The surface this nanobody covers on its target, a winged helix DNA-binding domain-containing protein from Treponema, is made of helices, neighbouring strands and a short loop. It mixes hydrophobic side chains with both acidic and basic ones.

Target sequence: MSIPDNTETSFDHRLIDEQLSSRLRLAVMSVLIGCEKIEFTLLREKVNATDGNLTAHCKKLENAGYLKVEKLFVNRKPLTLYSVTDEGRKAVKNYIKQLTSLIE

Starting nanobody: QVQLVESGGGMVQPGGSLRLSCAASGFDFRFYAMSWVRRAPGKGPEWVSTIEWGRGITYYADSVKGRFTISRDNAKNTLYLQMNSLKPEDTALYYCARIGIYSRSGIEFSYWGQGTQVTVSS

In silico complex, binder last:
Amino acid sequence: MSIPDNTETSFDHRLIDEQLSSRLRLAVMSVLIGCEKIEFTLLREKVNATDGNLTAHCKKLENAGYLKVEKLFVNRKPLTLYSVTDEGRKAVKNYIKQLTSLIE
Amino acid sequence: QVQLVESGGGMVQPGGSLRLSCAASGFDFRFYAMSWVRRAPGKGPEWVSTIEWGRGITYYADSVKGRFTISRDNAKNTLYLQMNSLKPEDTALYYCARIGIYSRSGIEFSYWGQGTQVTVSS
């Protein structure tokens, strides 16, 4: 019996993106990839999260380089906007590709 | 280089149907939420429908829910709006739009097409 030597991409759990394996962080990234920028309160509503939980998880995504935070004023009100980075887009695409390859 | 080109408008009688198309180019269409927006004569823009990327979750304005269906074909880079049971108040210039900023004060769109006219009259 010969051992295949071409299994370079065997499903090693350490290659699966830990940040995107959180339900909330994946939901956040899924919302962000579909628009250029989204305001905090709307993002919170779309992913059905509390303020604190969303803030903590978005900080993890920011530290991973997957999203950016931008603070500005609109009509003299502060507005916090989130956007996905190019690195974040690649990470989501790769995560989906890895999950898909498990089944196909 | 982002281009959005709408087509499929025309004149129809009340109760009729039309299918609008929007050809997209200059960006990776697969990864963007897309919207239809309309502007009736003498009025500001009114959001009609949005389709997200991925699972393709759809949203509709109350005024069109049940009558209009948004869809997309990512292989053809094309957005669609099937409009059934058309009413005179649906008369408008219909735009295909790519979403830019999402906020509680509204949606801002980063790119628009030229629009396609839909006229519903008896």
């Amino acid at each position: 019996m010969s051992i295949p030597d071409n299994t370079e991409t065997s499903f090693d759990h350490r290659l699966i993106d830990e940040q995107l394996s959180s339900r909330l962080r994946l939901a956040v990234m899924s919302v962000l990839i579909g628009c250029e920028k989204i305001e905090f309160t709307l993002l919170r509503e779309k992913v059905n999260a509390t303020d604190g939980n969303l803030t903590a998880h978005c900080k993890k995504l920011e530290n991973a380089g997957y999203l950016k935070v931008e603070k500005l004023f609109v009509n003299r009100k502060p507005l916090t906007l989130y956007s996905v980075t190019d690195e974040g887009r690649k990470a989501v695409k790769n995560y989906i590709k890895q999950l898909t390859s498990l089944i196909e | 280089q982002v281009q959005l080109v709408e087509s499929g408008g025309g004149m129809v009688q009340p109760g009729g149907s039309l299918r609008l198309s929007c050809a997209a180019s200059g960006f990776d269409f697969r990864f963007y939420a897309m919207s239809w927006v309309r502007r009736a004569p003498g009025k500001g823009p009114e959001w009609v429908s949005t389709i997200e990327w991925g699972r393709g979750i759809t949203y509709y304005a109350d005024s069109v829910k049940g009558r209009f269906t948004i869809s997309r074909d990512n292989a053809k880079n094309t957005l669609y709006l099937q409009m059934n049971s058309l009413k005179p108040e649906d008369t408008a210039l219909y735009y295909c739009a790519r979403i830019g900023i999402y906020s509680r004060s509204g949606i801002e769109f980063s790119y628009w097409g030229q629009g396609t006219q839909v006229t519903v009259s008896s």

Every structure and binding effect described here comes from computation, and none has been measured. Residues are numbered sequentially along each chain, without an antibody numbering scheme. All mutations are in the nanobody, and each mutant is made from and compared with the working design, the best one so far.

## Position 33

Q: What happens when Ala33 in CDR1 changes to Gln?

A: The predicted effect is positive, and this mutant becomes the working design. The starting nanobody has no reliably modelled placement, whereas Gln33 rests against target Gly34 and hydrogen bonds to it, backbone to backbone. That bond needs no particular side chain, so the benefit may come from Gln covering more surface than Ala.

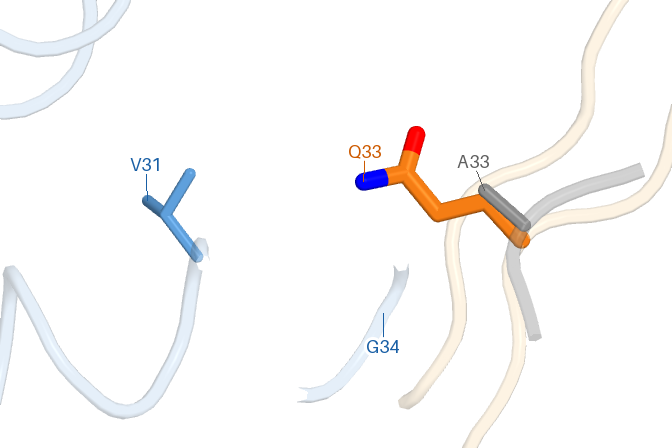
Ala33 to Gln near target Val31 and Gly34, with the old side chain gray, the new one orange and the target's residues blue. These views use one predicted model apiece and draw its polar contacts as dashes; some don't hold up in repeat predictions, and the text doesn't count them.

## Positions 28, 31 and 102

Q: How do Asp28 to Asn, Phe31 to Lys and Tyr102 to Met fare together?

A: The predicted effect is strongly negative. In the working design, Asp28 forms a salt bridge with target Lys93, Phe31 lies against target Ile33 and Lys93, and Tyr102 contacts target Ile38, Leu42 and Lys46. The mutant gives up that negative charge and both rings, and can no longer be placed with confidence. No single mutation can be blamed.

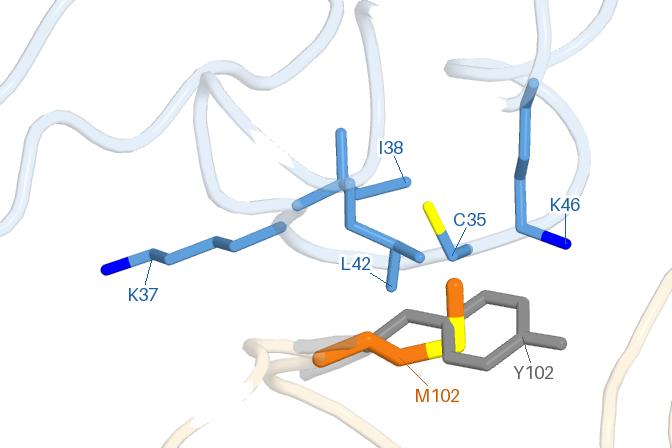
Tyr102 to Met, with target Ile38, Leu42 and Lys46.

## Position 102

Q: What does Tyr102 to Asp do in CDR3?

A: It has a large negative predicted effect. Tyr102 pairs its backbone with target Lys37 and Glu39 while its side chain lies by target Leu42 and Lys46. With Asp, no dependable binding arrangement emerges. A short, charged side chain probably cannot cover this partly hydrophobic patch, even with a lysine nearby.

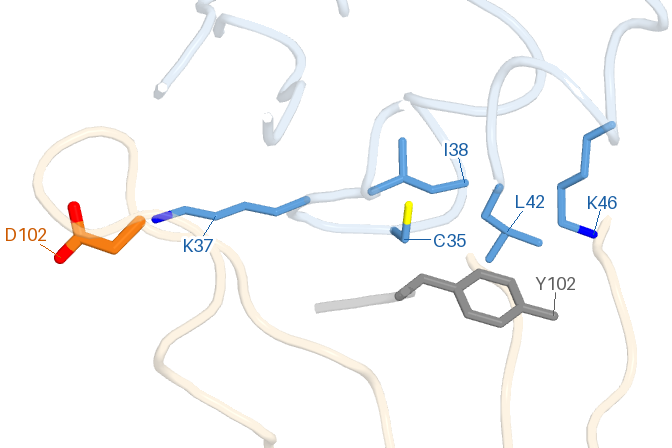
Tyr102 to Asp, laid onto the earlier design's pose beside target Ile38, Leu42 and Lys46.

## Position 102 again

Q: And what about Tyr102 to Trp?

A: Here the predicted effect is positive, so Trp102 is carried forward. It keeps the backbone hydrogen bonds to target Lys37 and Glu39 and the packing against target Leu42 and Lys46, though contact with target Ile38 drops away. With no new partner to explain the gain, one possibility is that the broader ring covers the same patch better.

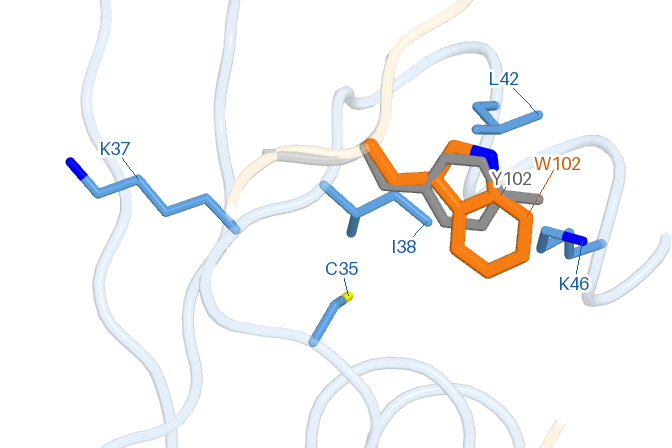
Tyr102 to Trp, with target Lys37, Ile38, Leu42 and Lys46.

## Position 98

Q: How does the design respond to Arg98 to Lys in CDR3?

A: The predicted effect is negative, and Arg98 stays. Either residue forms a salt bridge with target Glu36, so the contacts do not explain the difference. Arginine's longer reach and flat, forked tip may simply meet the carboxylate more comfortably.

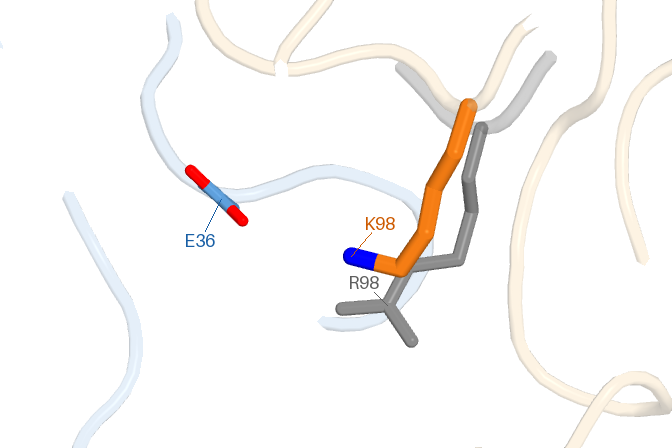
Arg98 to Lys beside target Glu36.

## Positions 53, 98 and 103

Q: What follows from combining Trp53 to Tyr, Arg98 to Asn and Ser103 to Tyr?

A: Together they have a negative predicted effect. In CDR2, Tyr53 retains the hydrogen bond to the backbone of target Ser30 but trades target Ile33 and Ile96 for Gly34. Asn98 loses the salt bridge to target Glu36, and Tyr103 only grazes target Glu39, where Ser103 sat closely. Nanobody Tyr32 also slips away from target Arg89. These losses plausibly outweigh new contacts with target Cys35 and Thr41, but their shares cannot be separated.

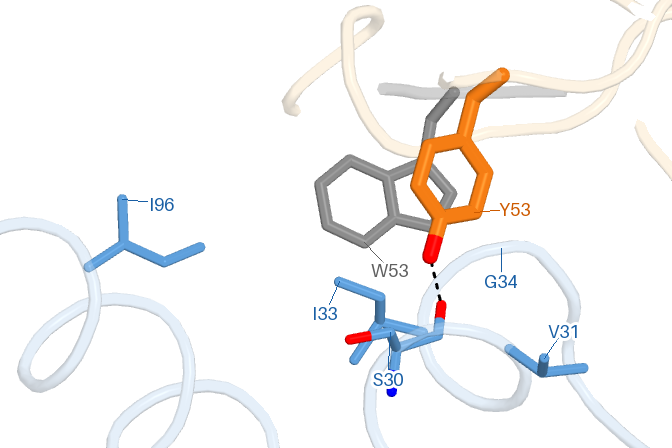
Trp53 to Tyr, with target Ser30, Ile33, Gly34 and Ile96.

## Positions 28, 101 and 103

Q: What is the result of Asp28 to Glu, Ile101 to Leu and Ser103 to Gln?

A: The predicted effect is roughly neutral, and none is adopted. Glu28 preserves the salt bridge to target Lys93, Leu101 stays against target Lys37 while also reaching target Leu81, and Gln103 touches target Glu39 as Ser did. Each replacement seems to do much the same job as the original.

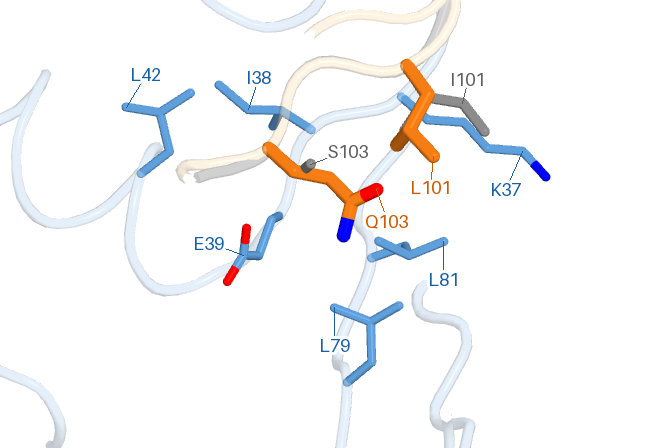
Ile101 to Leu and Ser103 to Gln, with target Lys37, Glu39 and Leu81.

## Position 33 again

Q: What comes of changing Gln33 to Phe?

A: The mutation has a positive predicted effect and enters the working design. Phe33 holds on to the packing and backbone hydrogen bond with target Gly34 and adds contact with target Val31. Glycine leaves an open spot on a helix, and a flat, nonpolar ring probably suits that spot and the adjacent valine better than an amide does.

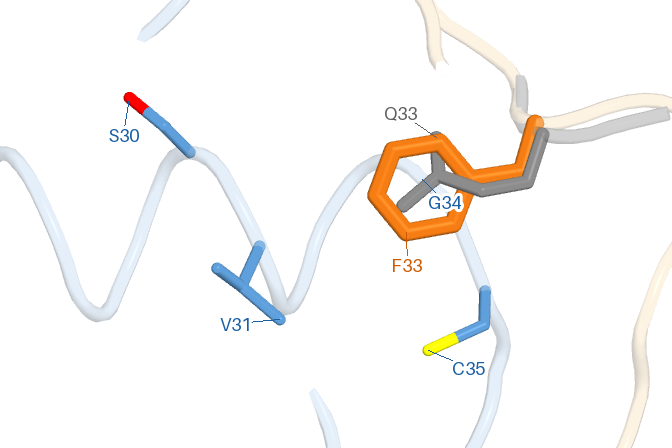
Gln33 to Phe, with target Val31, Gly34 and Cys35.

## Positions 28, 100 and 103

Q: How does a mutant with Asp28 to Gln, Gly100 to Tyr and Ser103 to His compare?

A: Its predicted effect is negative. Gln28 offers target Lys93 a hydrogen bond in place of a salt bridge. Tyr100 leans on target Glu36 and Lys37 but loses glycine's backbone bond to Glu36, while His103 still touches target Glu39. Despite some added packing nearby, nanobody Arg104 and Ser110 lose hydrogen bonds to target Glu39 and Glu36, respectively. A disturbed polar network is a likely cause, though no mutation is isolated.

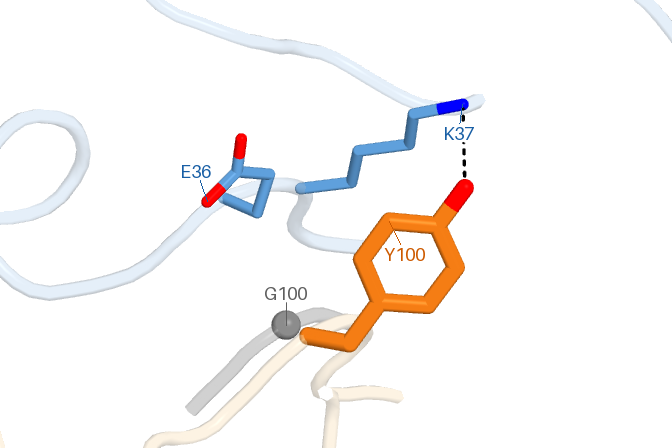
Gly100 to Tyr beside target Glu36 and Lys37.

## Position 101

Q: What does Ile101 to Asp do in CDR3?

A: The predicted effect is sharply negative. Ile101 lies along target Lys37, whereas Asp101 hardly reaches it. The nanobody shifts, losing Phe33's contact with target Val31 and hydrogen bonds to target Lys46 and Glu39. An acid beside a lysine looks attractive, but this position appears to need nonpolar contact with the lysine's hydrocarbon stem, which Leu can also supply.

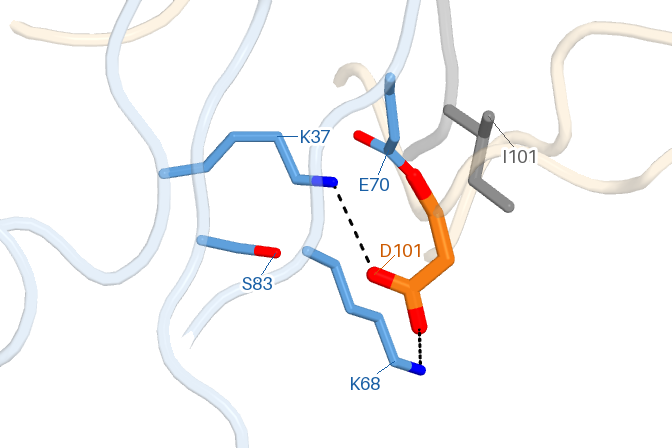
Ile101 to Asp, with the old binder laid onto the new pose near target Lys37, Lys68, Glu70 and Ser83.

## Position 32

Q: What happens with Tyr32 to Phe in CDR1?

A: The prediction is essentially unchanged, so Tyr32 remains. Removing the hydroxyl removes a hydrogen bond to target Arg89, while the ring still rests against that residue. The bond apparently adds little, perhaps because water can replace it.

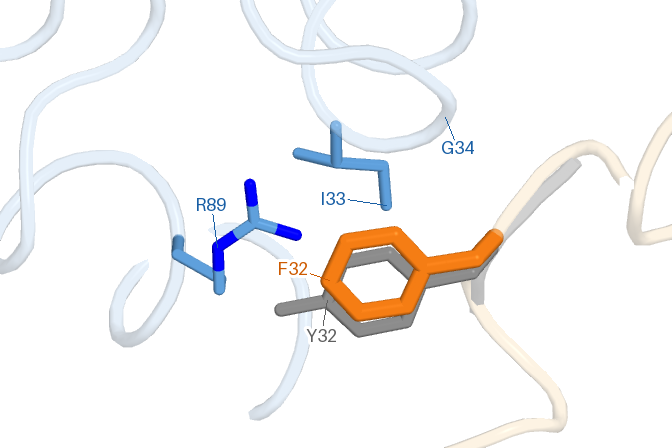
Tyr32 to Phe, with target Ile33, Gly34 and Arg89.

## Position 100

Q: How does Gly100 to Thr turn out?

A: It has a negative predicted effect. Gly100 makes backbone hydrogen bonds with target Glu36 and Lys37, and Thr100 keeps only the link to Lys37. Nanobody Ser110 also loses its bond to Glu36, although Phe33 gains contact with target Cys35. The Tyr100 mutant shows these losses too, suggesting that a side chain here hinders the backbones' close approach.

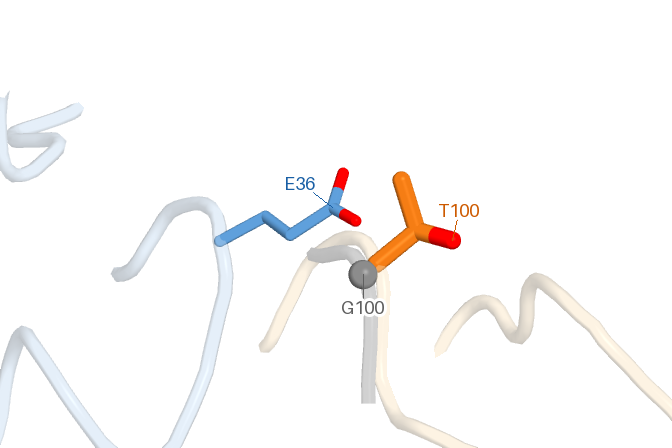
Gly100 to Thr beside target Glu36.

## Position 28

Q: What does Asp28 to Glu do on its own?

A: The predicted effect is close to neutral, and Asp28 is retained. Both acids sit against target Lys93 and form a salt bridge with it. The flexible lysine can presumably accommodate either length.

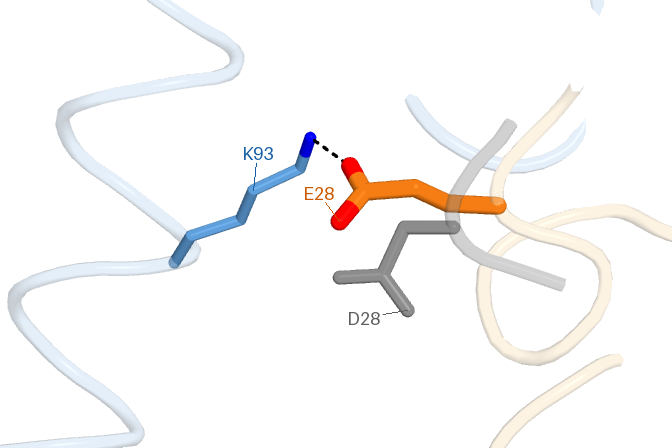
Asp28 to Glu beside target Lys93.

## Position 32 again

Q: What is the outcome of Tyr32 to Leu?

A: There is no appreciable predicted effect, and the working design stands. Leu32 leaves target Arg89 and settles against target Gly34, while nanobody Arg98 loses its salt bridge to target Glu36. Either the new packing compensates, or the lost contacts matter little in this setting.

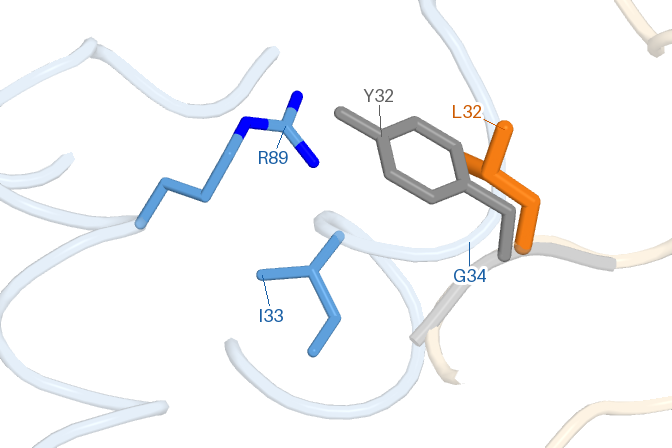
Tyr32 to Leu, with target Ile33, Gly34 and Arg89.

## Position 110

Q: What happens when Ser110 in CDR3 changes to Asp?

A: The predicted effect is negative. Ser110 hydrogen bonds to target Glu36, and Asp instead places a negative charge next to that carboxylate. Exchanging a hydrogen bond for repulsion is the likely cost.

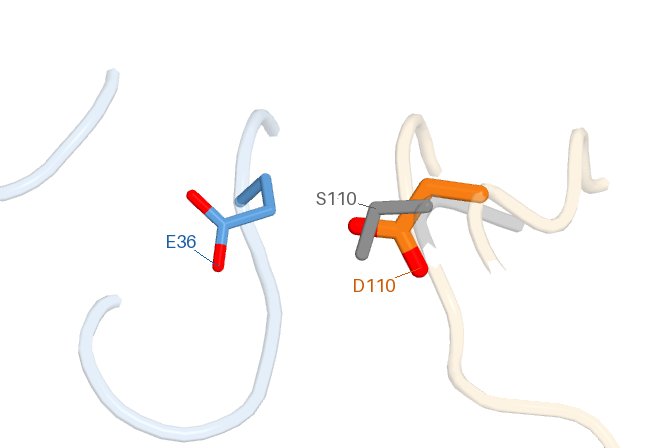
Ser110 to Asp beside target Glu36.

## Positions 32, 99 and 104

Q: How do Tyr32 to Arg, Ile99 to Val and Arg104 to Lys fare together?

A: Their predicted effect is positive, and all three are carried forward. Arg32 touches target Gly34 and forms a salt bridge with target Glu36, although it sits near the like charge of target Arg89, Tyr32's former partner. Val99 contacts target Cys35 as Ile did, and nanobody Phe33 now joins it. Lys104 moves the salt bridge from target Glu39 to Glu45 and extends its packing to target Leu42 and Glu45. Better charge pairing may contribute, but the credit belongs to the set.

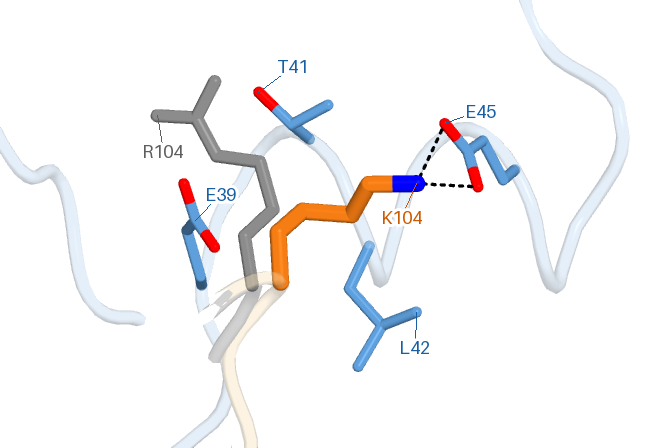
Arg104 to Lys, with target Glu39, Thr41, Leu42 and Glu45.

## Position 99

Q: What does Val99 to Lys do in CDR3?

A: The predicted effect is strongly negative, so Val99 stays. Lys99 still touches target Cys35, but nanobody Phe33 no longer does, and nanobody Glu52 and Tyr59 lose their salt bridge and hydrogen bond to target Lys46. Trp102 gains contact with target Ile38. A long, charged side chain in this nonpolar spot probably unsettles the surrounding interface.

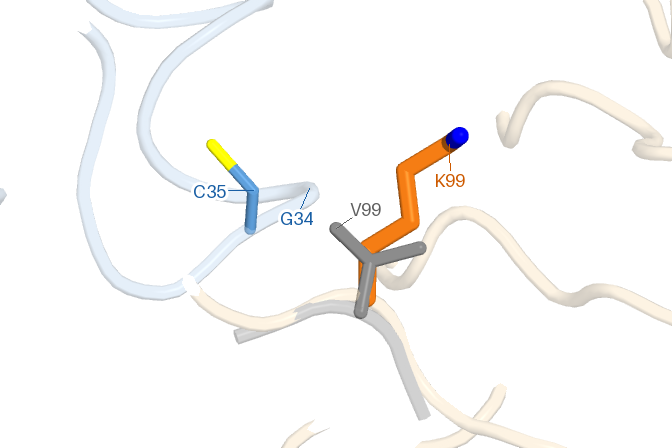
Val99 to Lys, with target Gly34 and Cys35.

## What the target wants

The best design overall carries Tyr32 to Arg, Ala33 to Phe, Ile99 to Val, Tyr102 to Trp and Arg104 to Lys. It is predicted to be far better than the start, with a confidently modelled interface.

Final nanobody: QVQLVESGGGMVQPGGSLRLSCAASGFDFRFRFMSWVRRAPGKGPEWVSTIEWGRGITYYADSVKGRFTISRDNAKNTLYLQMNSLKPEDTALYYCARVGIWSKSGIEFSYWGQGTQVTVSS

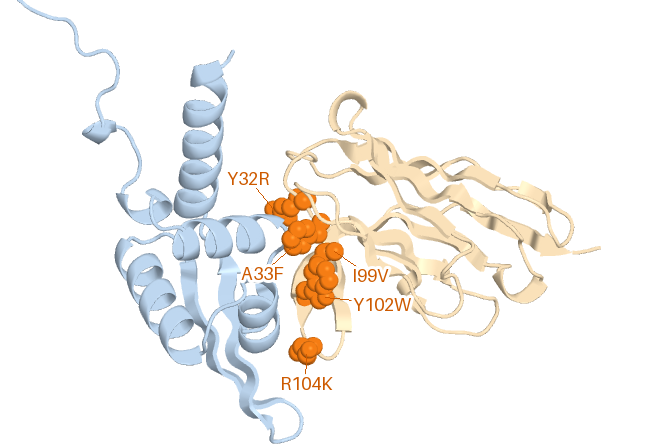
The whole final complex, with the target pale blue, the nanobody pale orange and the side chains that differ from the start as orange spheres.

The predictions favor a CDR3 whose backbone pairs with target Glu36, Lys37 and Glu39, with Gly at nanobody position 100 between aliphatic residues at 99 and 101. They favor large rings alongside: Phe33 over target Val31 and Gly34, and Trp102 against target Leu42 and Lys46. Nanobody Phe31 and Trp53 cover target Ile33 and Ile96, though neither is varied alone.

Around this core, the preferred designs offer an acid at 28 for target Lys93, Arg98 and Ser110 for target Glu36, Glu52 and Tyr59 for target Lys46, and a basic residue at 104 for target Glu39 or Glu45. Nanobody position 32 tolerates varied side chains. The predictions argue against Lys at 99, a side chain at 100, and Asp at 101, 102 or 110.